The target is a DUF2190 family protein from Pseudomonadota.

Target sequence: MKNYLQKGESVTIVAPHAVASGGMVVSGLLAGVAGHDAEQGTPVEAHLQGCYALAKISAQAWTVGQPIYVNATSRLVTNVPVAGAILIGVSIEAAANPSPTGAVRLNGAIPAAAAT

Starting minibinder sequence: SRRLYNLVARVVDRVVSKYEGESPEEAAKKIAKGIAKLLGVSPKSRVYYGVVDVMQIAAYKNLSWDEIKEALRNTVVDLLEMEGMVEAVLKNQ

Predicted structure:
């Protein structure tokens, strides 16, 4: 098939910001986990699927199965659907209030932002 | 550390006290700017945007100002540690 590129579990994009390996990469509606360190403007492999411990808004408790969102500017995950945040997956573990990280299964799908 | 937490708590409490008469939505950017300024970090930093996120969550969940201060303290400490800014912020005092 001449138009096949790859599986899409990860994609390489131009890093919109500097990121360390394991950090969130957010570019428009695309959100993933960096597979390596990258400077802004250089290629980064963004993992769009899988389970990851991600930096979260500290002052919120999680239960399993909650929808998880990220804001592109802070790159912190939250279970609260504030304006501008995009849905990236669900929580897979409980997390305390406070706690610095939370476990997320990335959905690998097109984010919920709809054309209107 | 206790030194970092105590510094962040003083900064957060001082800035928040100026804006407790406003809604969290109205105060969000003002609080984020004030905290960034007093800590000596850029208003384009993850610290600034993390404060804005806490304020948006506070508005969504209708948190009390005491809850907001605690959320800000914890989130700012976490971001300073993640960004490697702790020593620079402590020396700025």
């Amino acid at each position: 098939m001449k138009n096949y590129l790859q599986k899409g579990e990860s994609v390489t994009i131009v890093a919109p910001h500097a990121v360390a390996s394991g950090g969130m990469v957010v570019s428009g509606l695309l959100a993933g986990v960096a597979g390596h360190d990258a400077e802004q403007g250089t290629p980064v492999e963004a993992h769009l699927q899988g389970c990851y411990a991600l930096a979260k808004i500290s002052a919120q408790a999680w239960t399993v199965g909650q929808p998880i969102y990220v804001n592109a500017t802070s790159r912190l995950v939250t279970n609260v659907p504030v304006a501008g945040a995009i849905l990236i997956g669900v929580s897979i573990e409980a997390a305390a209030n406070p706690s610095p990280t939370g476990a997320v299964r990335l959905n690998g799908a097109i984010p919920a932002a709809a054309a209107t | 550390s206790r030194r970092l937490y105590n510094l962040v708590a003083r900064v957060v409490d001082r800035v928040v006290s100026k804006y407790e008469g406003e809604s969290p939505e109205e105060a969000a950017k003002k609080i984020a700017k004030g905290i960034a300024k007093l800590l000596g970090v850029s208003p384009k930093s993850r610290v600034y945007y993390g404060v804005v996120d806490v304020m948006q969550i506070a508005a969504y969940k209708n948190l009390s100002w005491d809850e907001i201060k605690e959320a800000l303290r914890n989130t700012v400490v976490d971001l300073l540690e993640m960004e490697g800014m702790v020593e620079a912020v402590l020396k700025n005092q």

All structures and binding effects described here were computed, not observed in experiments.

## Variant 1: R46L and I57Q

Both mutations fell in binder helix 3. Arg46 hydrogen-bonded to the backbone of target Ser74 and lay against target Arg75 despite their like charges, while binder Ile57 touched the target's Ile57 and Val80. The pair was predicted to impair binding severely. No reliable complex emerged, perhaps because a hydrogen bond was removed just as a nonpolar contact turned polar.

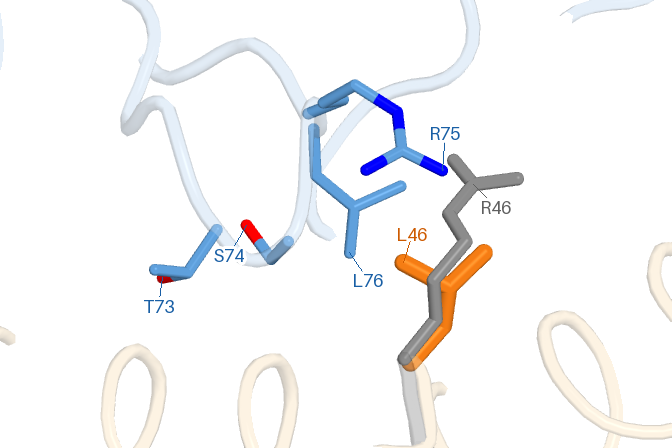
R46L is overlaid on the earlier pose near target Ser74 and Arg75, with the old side chain gray, the new one orange and target residues blue. These views use one predicted model apiece and draw its polar contacts as dashes; the text goes by what most predictions agree on, which may be fewer bonds.

## Variant 2: D53T and A71L

The starting design remained the incumbent, or best so far. Its Asp53, in helix 3, hydrogen-bonded to target Asn71 and Ser74, and its Ala71, in helix 4, grazed target Ala59. Predicted affinity decreased sharply, and the binder could not be placed with confidence. Threonine may have served those bonds poorly, or leucine may have crowded the interface.

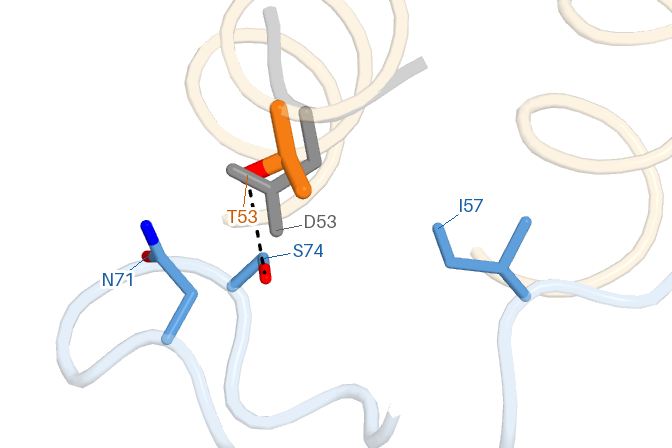
D53T is shown with target Ile57, Asn71 and Ser74.

## Variant 3: Y49D and I57L

In binder helix 3, Tyr49 rested on target Thr73 and Ser74, and Ile57 on target Ile57 and Val80. This variant came out behind in the prediction. Both new residues kept those partners, but binder Asn74 lost contact with target Pro98, suggesting that altered side-chain shapes had shifted the fit.

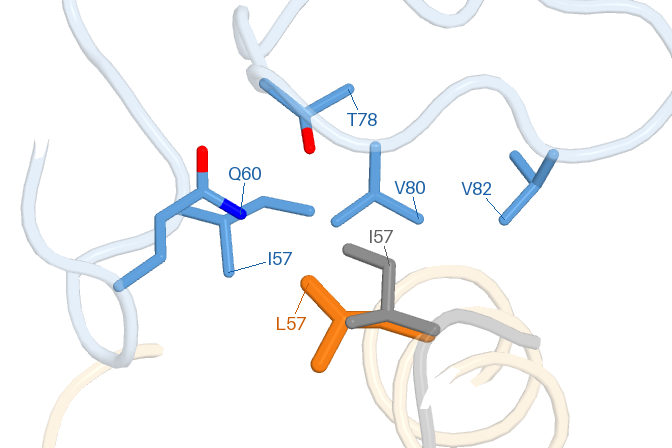
I57L is shown among target Ile57, Thr78 and Val80.

## Variant 4: R46I and I57M

These mutations replaced the binder arginine bonded to target Ser74 and the isoleucine lying on target Ile57 and Val80. Predicted affinity decreased. Met57 kept both contacts and added target Gln60, whereas Ile46 only brushed target Ser74 and Arg75. The missing backbone hydrogen bond was a plausible cause, though methionine may have contributed.

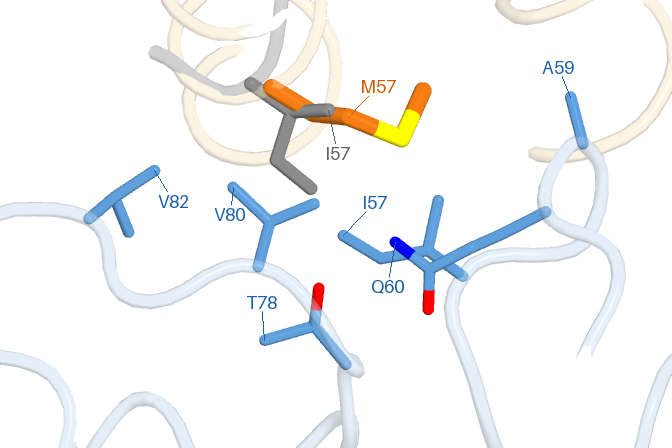
I57M is shown with target Ile57, Gln60 and Val80.

## Variant 5: I57A

Binder Ile57, the partner of target Ile57 and Val80, was shortened to alanine. The mutation was predicted to impair binding. Ala57 reached only Val80; elsewhere, binder Ala71 settled against target Ala59 and binder Asn74 left target Pro98. A methyl group was probably too small to cover this hydrophobic patch.

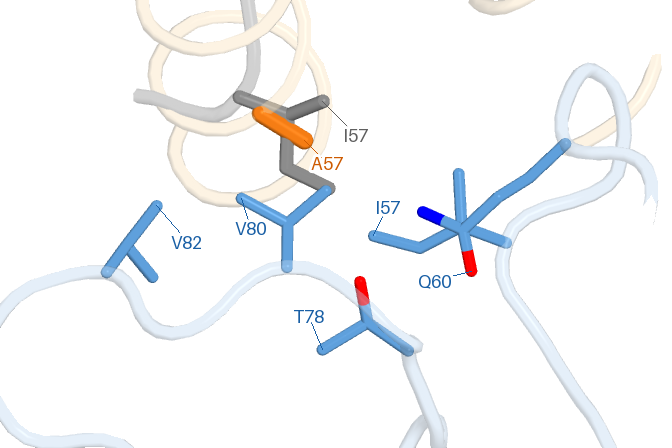
I57A is shown facing target Ile57 and Val80.

## Variant 6: Y49F and Q56I

Binder Tyr49 touched target Thr73 and Ser74, and Gln56, two turns along helix 3, touched target Val82. The prediction put the variant behind the incumbent. Both replacements kept the same partners, so the contacts did not explain the loss, although each mutation removed a polar group.

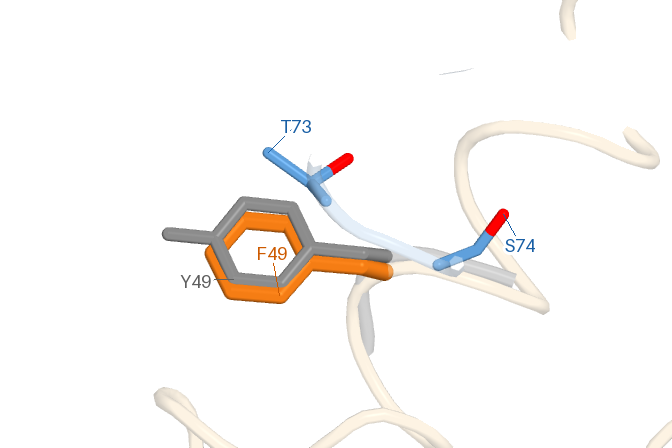
Y49F is shown beside target Thr73 and Ser74.

## Variant 7: D78E and L79H

In binder helix 4, Asp78 hydrogen-bonded to target Ser58 and met Pro100, while binder Leu79 lay against target Leu76. Predicted affinity decreased greatly, leaving no dependable binding mode. Glutamate's extra carbon may have misplaced the carboxylate, or polar histidine may have made a poor partner for leucine.

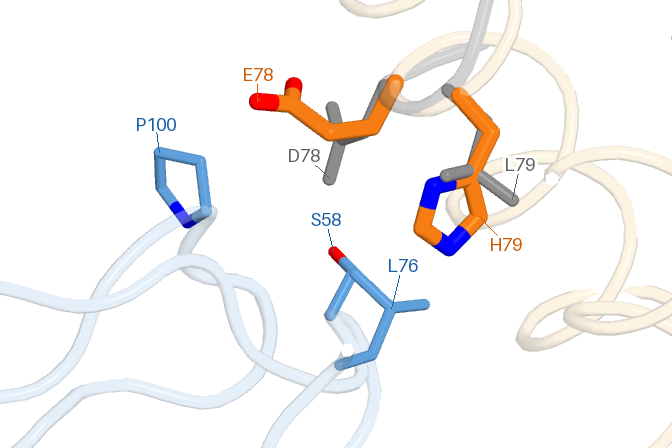
D78E and L79H are overlaid on the earlier pose near target Ser58, Leu76 and Pro100.

## Variant 8: S17E and D53Q

Ser17, in binder helix 1, had no persistent target contact, whereas Asp53 bonded to target Asn71 and Ser74. The variant came out far ahead in the prediction and became the incumbent, carrying both mutations forward.

Gln53 kept the Ser74 hydrogen bond, gained one to the backbone of target Leu76, and packed against target Ile57 and Asn71. Binder Ile57 also picked up target Thr78. Glutamine is longer than aspartate and can donate hydrogen bonds, which probably opened up the backbone contact. Glu17 made no lasting contact, but its contribution was not tested separately.

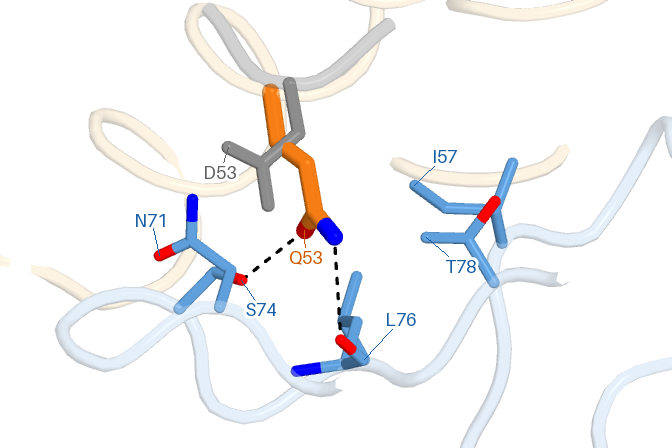
D53Q is shown with target Ile57, Asn71, Ser74 and Leu76.

## Variant 9: Q53V and K61Q

Binder Gln53 bridged target Ser74 and Leu76, and Lys61, farther along helix 3, leaned on target Val80. Together the mutations were predicted to impair binding greatly, and no convincing pose was found. Valine's side chain cannot form hydrogen bonds, a likely cost, though losing the lysine may also have mattered.

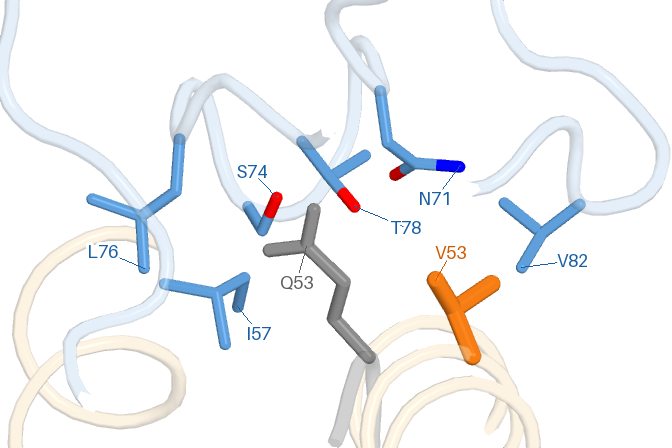
Q53V is shown near target Asn71, Ser74 and Leu76.

## Variant 10: V54M

Val54, in binder helix 3, made only glancing contact with target Ile57. With methionine there, predicted affinity decreased steeply. The binder's placement became uncertain, possibly because the longer side chain disturbed the packing around it.

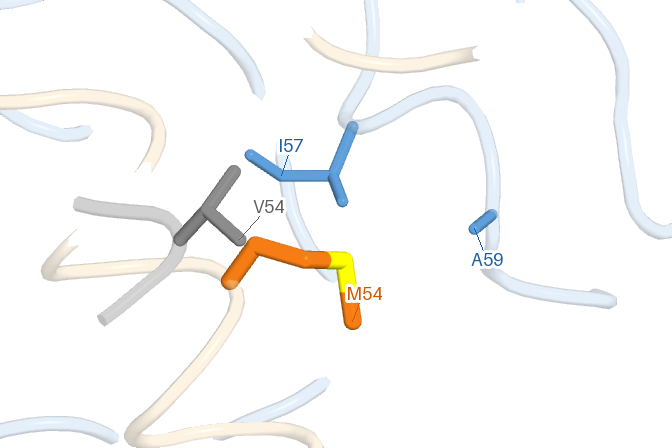
V54M is shown with target Ile57 and Ala59.

## Variant 11: V54A and Q56W

Binder Val54, at the edge of target Ile57, was made smaller, and binder Gln56, against target Val82, was made larger. The variant came out far behind in the prediction, without a trustworthy complex. Tryptophan may have been too bulky, or position 54 may have needed valine's particular size.

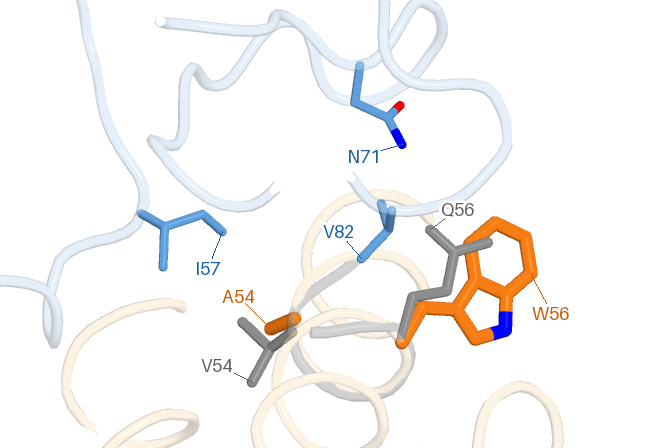
Q56W and V54A are overlaid on the earlier pose near target Ile57, Asn71 and Val82.

## Variant 12: Y60W

Tyr60, in binder helix 3, lay across target loop residues Val80, Pro81 and Val82. This one mutation was predicted to impair binding severely. No pose was reliable enough to inspect, but the larger indole may not have fitted where tyrosine's single ring did.

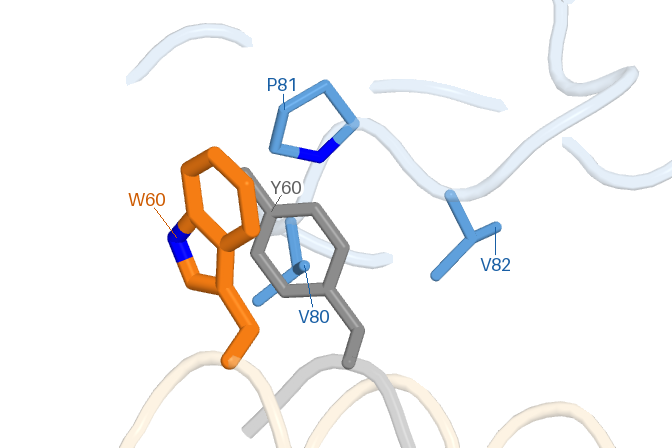
Y60W is shown against target Val80, Pro81 and Val82.

## Variant 13: Y60E and D78G

Binder Tyr60 covered that same nonpolar loop, and Asp78 engaged target Ser58 and Pro100. A large decrease in predicted affinity followed, with no well-defined complex. Either mutation could have been responsible: glutamate brought charge to a hydrophobic contact, while glycine removed a hydrogen-bonding group and tends to weaken helices.

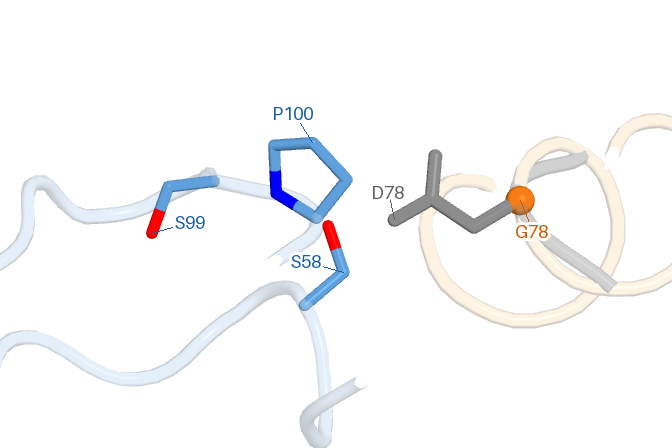
D78G is overlaid on the earlier pose near target Ser58, Ser99 and Pro100.

## Variant 14: N74Y

Asn74, in binder helix 4, touched target Pro98. Tyrosine was predicted to improve binding, and N74Y joined S17E and D53Q in the new incumbent. Tyr74 gained no new partner, but aromatic rings often stack well on proline, so the existing contact may have become more favorable.

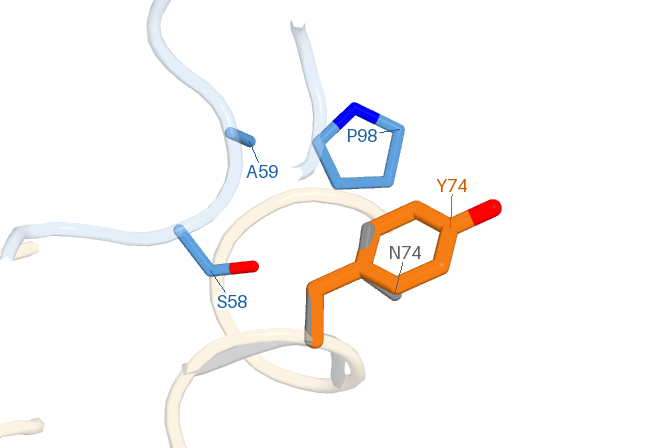
N74Y is shown with target Ser58, Ala59 and Pro98.

## Variant 15: R46Y

Binder Arg46 still bonded to the backbone of target Ser74, close to the positive charge of target Arg75. The tyrosine variant came out far behind in the prediction. Tyr46 packed against Arg75 and hydrogen-bonded to it, but the Ser74 bond was gone. That bond apparently outweighed any repulsion, consistent with the earlier leucine and isoleucine variants.

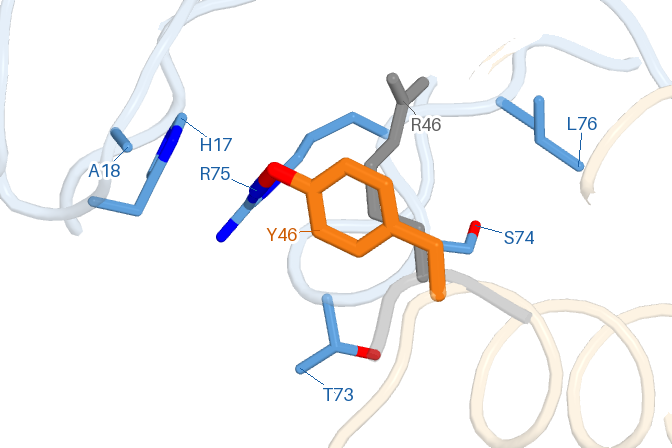
R46Y is shown near target Ser74 and Arg75.

## Variant 16: Q53D

Binder Gln53, bonded to target Ser74 and Leu76, was returned to aspartate while Glu17 and Tyr74 stayed. Predicted affinity decreased. Asp53 bonded to target Asn71 and Ser74 but lost target Leu76 and Ile57, and binder Ile57 lost target Thr78. This reversal isolated a benefit of glutamine, probably its reach.

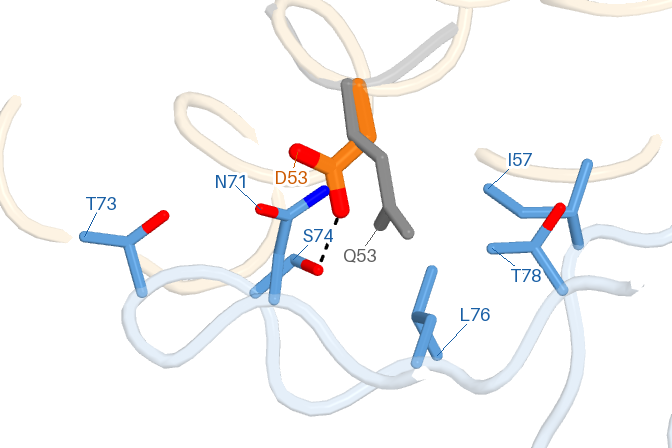
Q53D is shown with target Asn71, Ser74, Leu76 and Thr78.

## Variant 17: Y49R and Y74K

Two binder tyrosines were replaced, Tyr49 on target Thr73 and Ser74, and Tyr74 on target Pro98. The pair was predicted to impair binding heavily, and no credible pose remained. Flexible, positive side chains may have been poor substitutes for flat rings at either site.

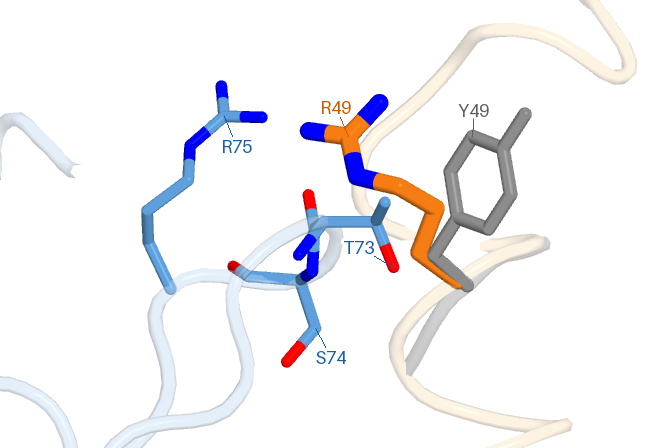
Y49R is overlaid on the earlier pose near target Thr73, Ser74 and Arg75.

## The final design

The best design was variant 14, carrying S17E, D53Q and N74Y. It came out far ahead of the start in the prediction, with a confidently modelled interface.

Final sequence: SRRLYNLVARVVDRVVEKYEGESPEEAAKKIAKGIAKLLGVSPKSRVYYGVVQVMQIAAYKNLSWDEIKEALRYTVVDLLEMEGMVEAVLKNQ

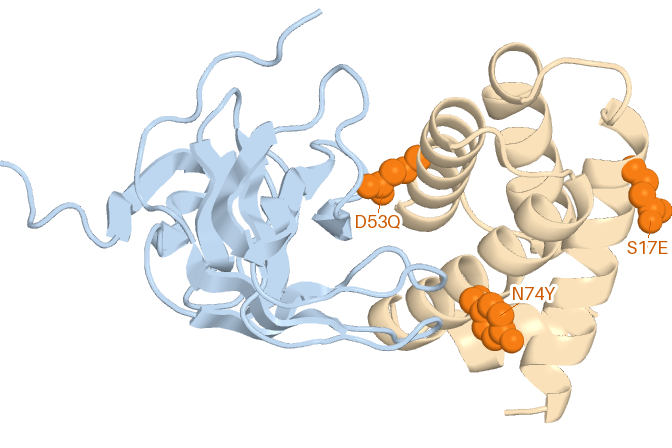
The final complex is shown with the target pale blue, the binder pale orange and the side chains that differ from the start as orange spheres.

## What this target wants

The predictions favored an interface carried by binder helices 3 and 4, combining hydrogen bonds to the target's backbone with closely fitted nonpolar contacts. Single mutations gave the clearest evidence. They supported long hydrogen-bond donors at binder Arg46 and Gln53, reaching the backbone of target Ser74 and Leu76. They also supported a substantial hydrophobic residue at binder position 57, tyrosines at 60 and 74 against target Pro81 and Pro98, and a compact valine at 54.

Binder Tyr49, Gln56, Lys61, Asp78 and Leu79 were changed only in pairs, so the case for keeping each was weaker. In the final model, Gln56 bonded to the backbone of target Ala83, binder Thr75 and Asp78 both bonded to target Ser58, and binder Leu79 and Met82 covered target Leu76 and Ala55.

The predictions argued against shrinking binder Ile57 to alanine, enlarging Val54 or Tyr60, shortening Gln53, or giving up Arg46's backbone hydrogen bond merely to separate two like charges.